# Reading side-chain swaps in a minibinder for an ArsR-type helix-turn-helix protein

The starting design is a 90-residue helical minibinder set against an HTH arsR-type domain-containing protein from the Terrabacteria group. Every structure and binding outcome here is a computed prediction, with no assay behind it.

Target: MYDNDDLTRILAATSDPVRLEIIFLLDHGDKMNVGQISSHFRLSRPAISHHLKVLKDAGVVRSEKSGQEIFYWLNFERVVLALRALADKIERNYLPYKTRE

Starting design: MTLEEAFDAEARTEDGREFGAILAPYVRALQAGQLERLVELMASRGVPGLTVEEALDLFDFELHEAFADDSPYLAEGLEVVEAARRQNRQ

In silico complex, binder last:
């Protein structure tokens, strides 16, 4: 169950075009290191690292260090559950609940 | 061997990116006590608008990206970050 603070953190983390593209790189279930992710962008390495830190701090991606490399993957359940929770809240409050009561 | 060369030798990855060129200027700025210089360097590299605290947190994150957990260079880098955090709290 997500409270408003969790939902706000997840939405803020996903609201940037670069971060959405990173999510889409990871949505096939592949684990990728920062070099592999960076190769898809014309941004500096520090800019990509900052985006990854934002995504990780929000719980949108997870990471694991194996030897010298950190690999990132999508925490798809957290993202999907948060987006569904938002959609459900809006639908419950907007739709004509008066006609169904 | 220079800090830049040590970082490159320790952190080199298959994709050929050079961590020394990225990280050594941060270490040099912090060792000189120049906390706002760190922020300026990160801004010039596409990460504008950070506070000093946020810049130190990002540098901490990048050190962990660059080095294995048991690397002496990670340990040295994190000592620099902690000294800078203490300075920032003064």
């Amino acid at each position: 169950m997500y409270d408003n603070d969790d939902l706000t953190r997840i939405l803020a983390a996903t609201s940037d075009p670069v971060r959405l593209e990173i999510i889409f790189l990871l949505d096939h279930g592949d684990k990728m290191n920062v070099g592999q992710i960076s190769s898809h962008f014309r941004l500096s390495r520090p800019a990509i690292s900052h985006h990854l830190k934002v995504l990780k701090d929000a719980g949108v991606v997870r990471s694991e260090k194996s030897g010298q490399e950190i690999f990132y993957w999508l925490n798809f359940e957290r993202v999907v559950l948060a987006l569904r929770a938002l959609a459900d809240k809006i639908e419950r409050n907007y739709l004509p609940y008066k006609t169904r009561e | 061997m220079t800090l830049e060369e040590a970082f490159d030798a320790e952190a080199r990855t298959e994709d050929g990116r050079e961590f020394g060129a990225i990280l050594a200027p941060y270490v040099r700025a912090l060792q000189a006590g120049q906390l706002e210089r760190l922020v300026e360097l990160m801004a010039s590299r596409g990460v504008p608008g950070l506070t000093v605290e946020e810049a130190l947190d990002l540098f901490d994150f990048e050190l962990h990206e660059a080095f294995a957990d048991d690397s002496p260079y990670l340990a040295e880098g994190l000592e620099v970050v902690e000294a800078a955090r203490r300075q920032n709290r003064q």

The binder's fourth helix lays Leu58, Phe61, Glu62 and Glu65 along the target helix running through Arg45 to Lys53, while its second helix meets target Arg45 and Pro46. Binder His64, Phe67 and Asp69 engage Lys65 on a target strand. Each variant is compared with the template, the best design so far.

## 1. Y26H

What does Y26H do in the binder's second helix? The variant is predicted to bind far worse, with no reliable pose. Tyr26 only grazes target Pro46, so the contacts explain little; its larger ring may support the binder's own fold.

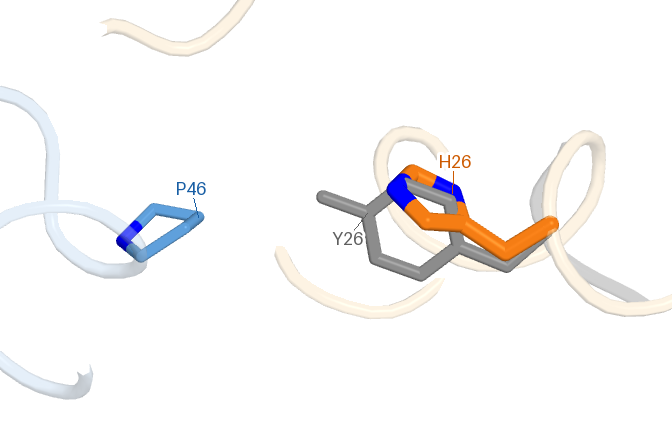
Y26H beside target Pro46, with the old side chain gray, the new one orange and target residues blue. Dashes in these pictures mark polar contacts in a single prediction; a bond that most other predictions lack is treated as absent in the text.

## 2. E10Q

How does E10Q fare in the first helix? It is predicted to be harmless, bringing no gain either. Binder Glu10 makes a backbone hydrogen bond to target Gln68, whereas Gln10 has no lasting contact. A new salt bridge from binder Glu18 to target Arg45 may compensate.

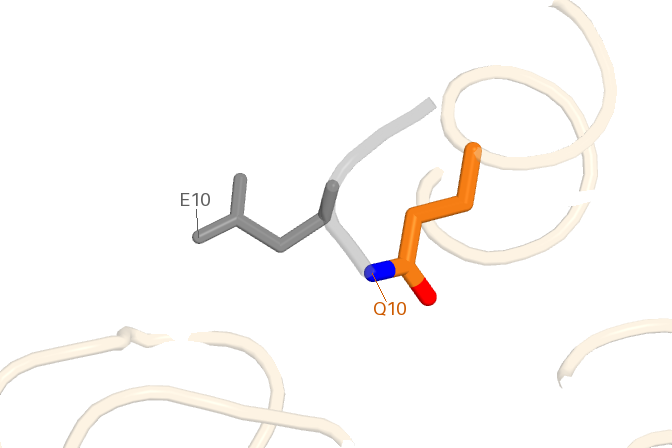
E10Q, with the old binder laid onto the new pose and no target residue near enough to draw.

## 3. T13N and E65L

What follows from pairing T13N, in a loop, with E65L, in the fourth helix? Binding is much less likely, by the model, and the pose becomes uncertain. In the template, binder Thr13 rests on target Glu69, while binder Glu65 touches target Val34 and hydrogen-bonds to Ser49 and Tyr72. Leucine cannot make those bonds, though either swap could be responsible.

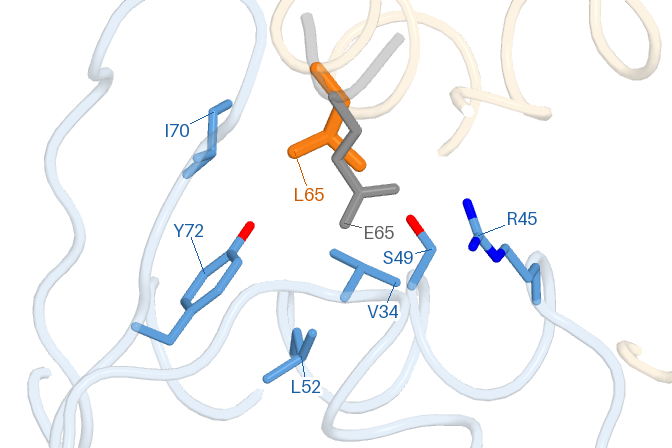
E65L among target Val34, Arg45, Ser49, Leu52, Ile70 and Tyr72.

## 4. H64M

What about H64M, also in the fourth helix? Predicted affinity is lower. Both histidine and methionine make the backbone hydrogen bond to target Lys65, so the contacts leave the drop unexplained.

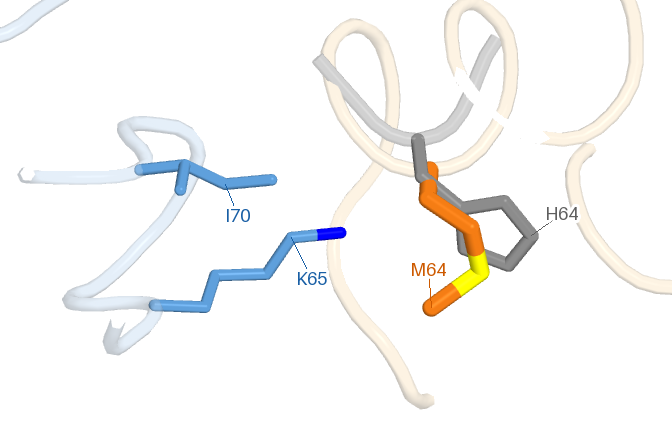
H64M near target Lys65 and Ile70.

## 5. F61N and A68G

How do F61N in the fourth helix and A68G in the following loop work together? The pair is predicted to be very harmful, leaving no dependable pose. Binder Phe61 lies against target Ser49, Leu52, Lys53 and Tyr72, while Ala68 only brushes Lys65, Gly67 and Gln68. Small, polar asparagine probably covers that patch poorly, but glycine may also loosen the loop.

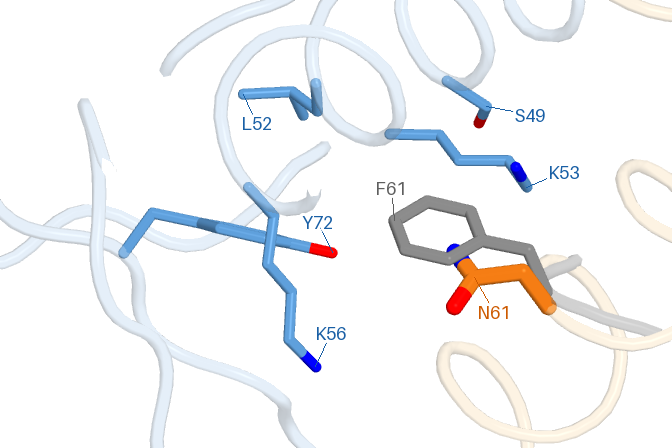
F61N, laid onto the earlier design's pose, with target Ser49, Leu52, Lys53, Lys56 and Tyr72.

## 6. R17M

What happens with R17M in the second helix? The variant is predicted to bind worse. Binder Arg17 leans on target Arg45 despite their like charges, and Met17 holds no steady contact. Removing a possible repulsion is not enough here, and the cause of the loss is unclear.

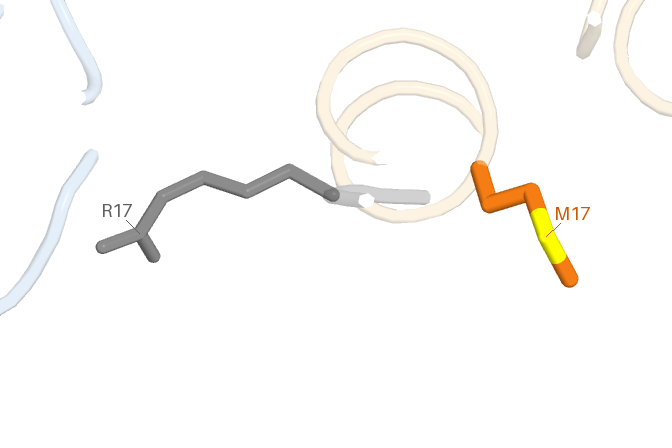
R17M, with the old binder laid onto the new pose and no target residue within drawing range.

## 7. V47I and F61Y

What comes of the loop swap V47I together with F61Y? Predicted affinity falls sharply, and no trustworthy pose emerges. Binder Val47 sits against target Pro46, Ala47 and His50, and Phe61 covers the patch around target Leu52. Each swap enlarges a well-packed side chain, so crowding at either site is plausible.

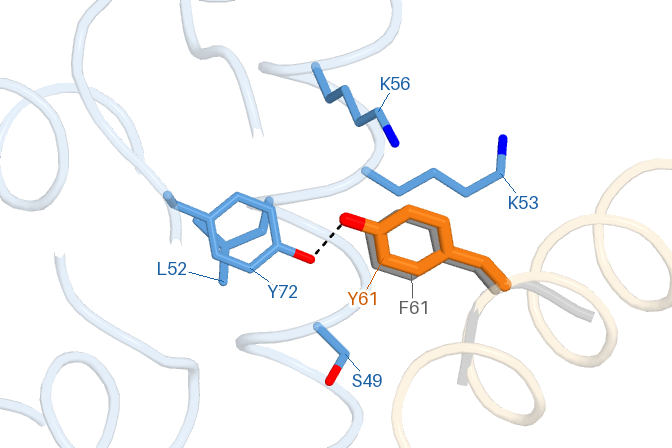
F61Y facing target Ser49, Leu52, Lys53, Lys56 and Tyr72.

## 8. R45H and H64R

How does the binder respond to R45H in its third helix plus H64R in its fourth? It is less likely to bind, by the model. Binder His45 keeps arginine's backbone hydrogen bond to target Ser44 and its packing on Pro46, and Arg64 keeps the backbone bond to target Lys65. Binder Arg17 and Ile22 lose touch with target Arg45, but neither swap can be singled out.

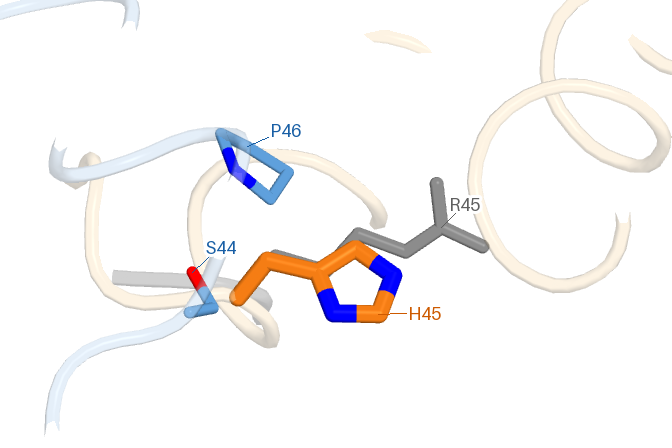
R45H next to target Ser44 and Pro46.

## 9. G46M

What does G46M do to the loop after the third helix? Binding is predicted to be much worse. Binder Gly46 just skims target Ala47; Met46 reaches target Leu43, while binder Arg17 leaves target Arg45. Glycine allows turns that other residues resist, so the new contact may come at the cost of a strained loop.

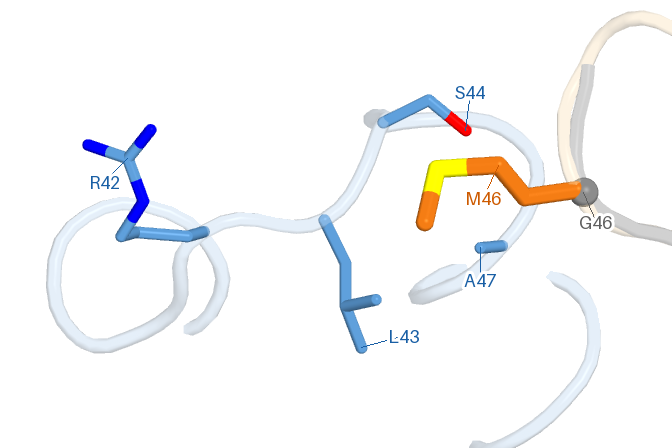
G46M with target Arg42, Leu43, Ser44 and Ala47.

## 10. F19P

And F19P in the second helix? This swap is predicted to be harmful. Proline still touches target Arg45, as phenylalanine does, but it offers less surface and may distort the helix.

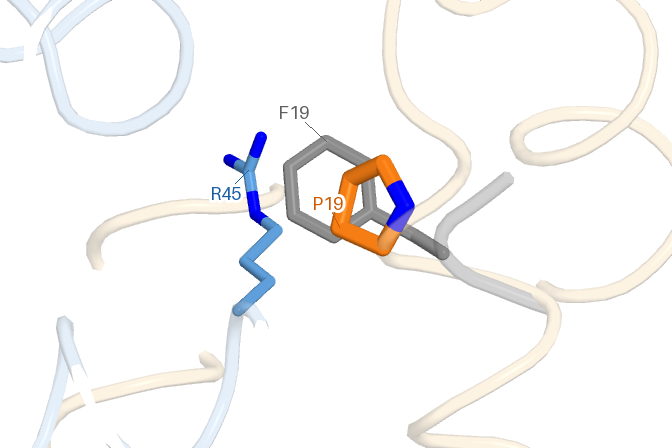
F19P against target Arg45.

## 11. G16D

How does G16D fare in that same helix? Predicted affinity is higher, and this variant becomes the template. Binder Gly16 has no steady contact, whereas Asp16 forms a salt bridge with target Arg45, a likely source of the gain. Contacts also shift elsewhere: binder Arg12 meets target Gln68 and Phe19 reaches Pro46. Binder Arg17 and Ile22 leave target Arg45, and Glu65 loses its bond to target Tyr72.

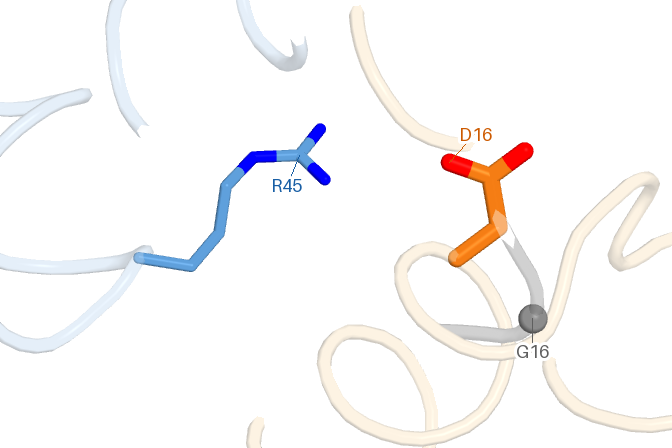
G16D and target Arg45, with the old binder laid onto the new pose.

## 12. F61L

What does F61L do on this template? The variant is far less likely to bind, by the model. Of binder Phe61's partners, target Ser49, Leu52, Lys53 and Tyr72, leucine keeps only Lys53, although binder Leu58 picks up Ser49. Being hydrophobic seems insufficient without the ring's breadth.

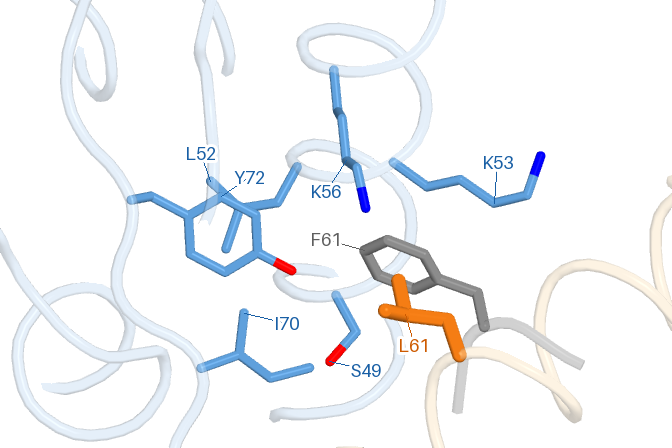
F61L among target Ser49, Leu52, Lys53, Lys56, Ile70 and Tyr72.

## 13. F19K

What happens when the second helix carries F19K? Predicted affinity is much lower. Binder Phe19 covers target Arg45 and Pro46, while lysine loses Pro46 and brings a positive charge close to Arg45. Like proline, it lacks the broad aromatic face, and repulsion probably adds to the cost.

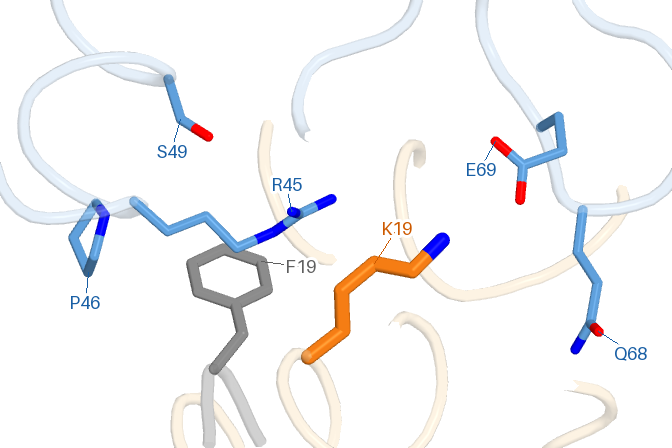
F19K near target Arg45, Pro46, Ser49, Gln68 and Glu69.

## 14. L58A and F61Y

How do L58A and F61Y combine in the fourth helix? They are predicted to be severely harmful, and the model settles on no convincing pose. Alanine probably falls short of target His50, which binder Leu58 touches, and tyrosine adds a polar hydroxyl to the Phe61 site. Their separate shares are unknown.

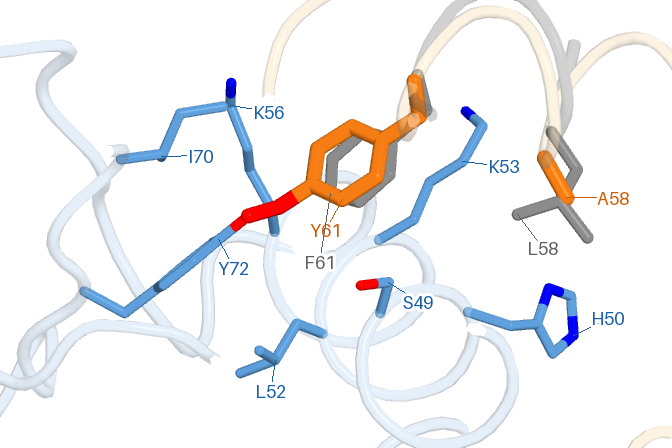
F61Y and L58A with target Ser49, His50, Leu52, Lys53, Lys56, Ile70 and Tyr72.

## 15. R45H

What does R45H do on its own? The variant is predicted to bind better and becomes the template, retaining G16D. The backbone hydrogen bond to target Ser44 stays, so the contacts do not explain the gain; less positive charge near a basic target surface may help. Variant 8 also carries H64R and lacks G16D, and either difference could account for its opposite outcome.

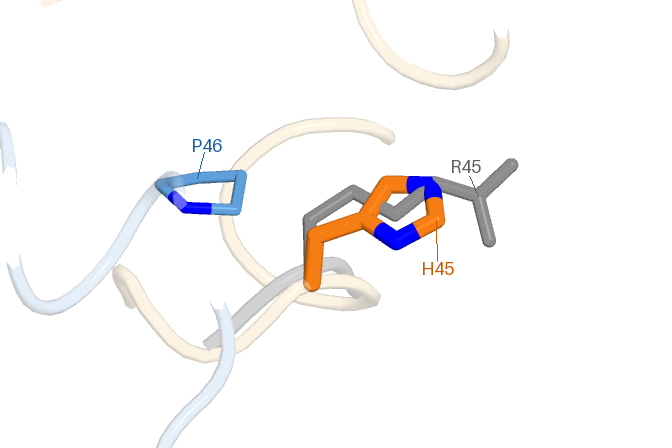
R45H beside target Pro46.

## 16. F61Y

And F61Y without a partner swap? The binder is less likely to bind, by the model. Tyr61 gains a hydrogen bond to target Tyr72 and keeps Lys53, but gives up phenylalanine's packing on Ser49 and Leu52. As with leucine, fuller coverage of this patch appears to be what is missing.

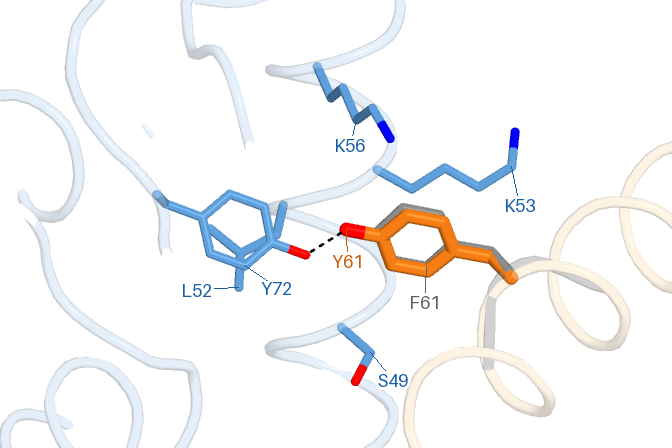
F61Y alongside target Ser49, Leu52, Lys53, Lys56 and Tyr72.

## 17. E62A

What is the effect of E62A in the fourth helix? Predicted affinity is about the same, so the template stays. Binder Glu62 now only grazes target Pro46 and Ser49, and alanine makes no lasting contact, suggesting that the acid contributes little. Binder Val47 and Leu58 gain packing on target Ala47 and Ser49, respectively, while Asp16 loses its salt bridge.

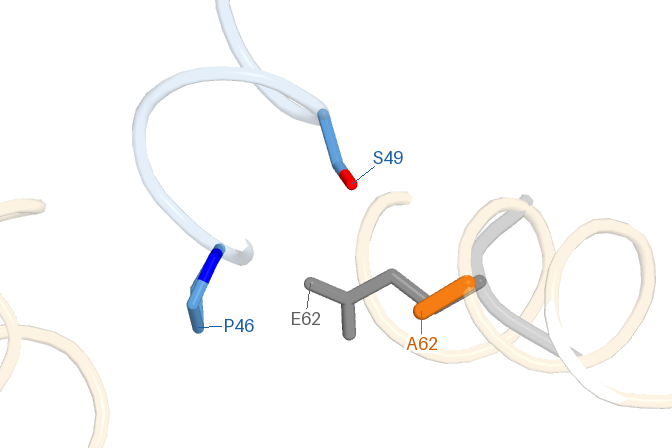
E62A opposite target Pro46 and Ser49.

## 18. P48T and E62M

What results from the loop swap P48T together with E62M? The pair is predicted to be helpful and becomes the template. Neither proline nor threonine at binder position 48 holds a target contact, but Met62 settles onto target Pro46 and Ser49, which Glu62 only skims. Binder Val47 and Leu58 gain the same packing as in variant 17, while Asp16 loses its salt bridge and Phe19 leaves target Pro46. Methionine's nonpolar reach is a plausible cause of the gain, though Thr48 may help by reshaping the loop.

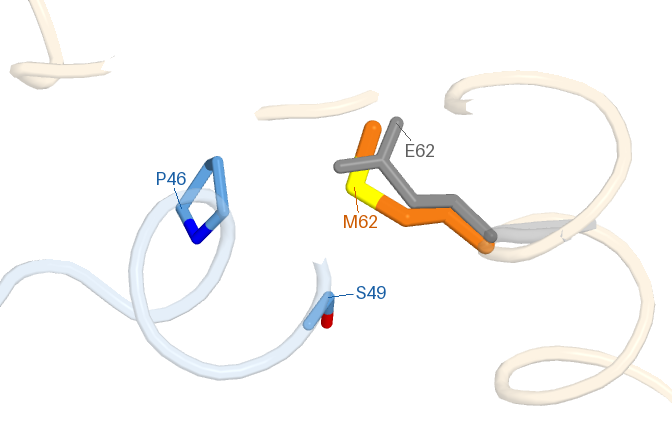
E62M with target Pro46 and Ser49.

## What this target asks of a binder

The best design carries G16D, R45H, P48T and E62M. It is predicted to bind far better than the starting design, with a confidently modelled interface.

Final design: MTLEEAFDAEARTEDDREFGAILAPYVRALQAGQLERLVELMASHGVTGLTVEEALDLFDFMLHEAFADDSPYLAEGLEVVEAARRQNRQ

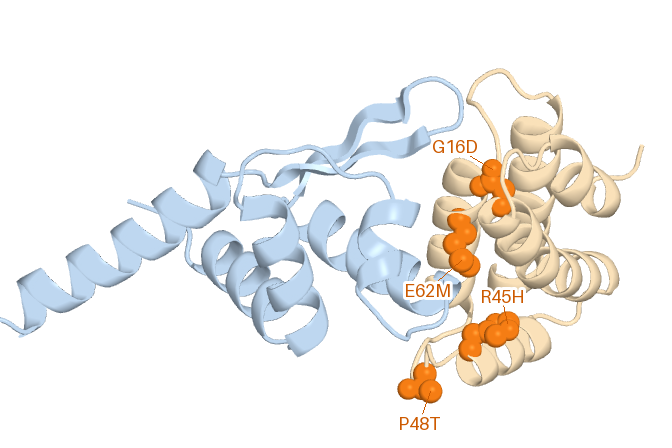
The final complex, with the target pale blue, the binder pale orange and side chains that differ from the start as orange spheres.

The predictions favor nonpolar coverage of the target helix from Pro46 to Lys53. Binder position 61 does best as phenylalanine, spanning target Ser49, Leu52 and Lys53; leucine and tyrosine both cover less. Binder Val47, Leu58 and Met62 extend this surface, although none has its contribution isolated.

Around target Arg45, the model prefers an aromatic ring at binder position 19 and aspartate over glycine at 16, even though that salt bridge is absent from the final pose. There, binder Glu65 pairs with target Arg45 and hydrogen-bonds to Ser49. At the edges, binder His45 bonds through the backbone to target Ser44, Arg12 engages target Gln68 and Glu69, and His64, Phe67 and Asp69 hold target Lys65.

The predictions argue against lysine or proline at binder position 19, methionine at 17, 46 or 64, and histidine at 26. Even lightly touching residues such as binder Tyr26 and Gly46 deserve care, perhaps because they keep the binding surface in shape.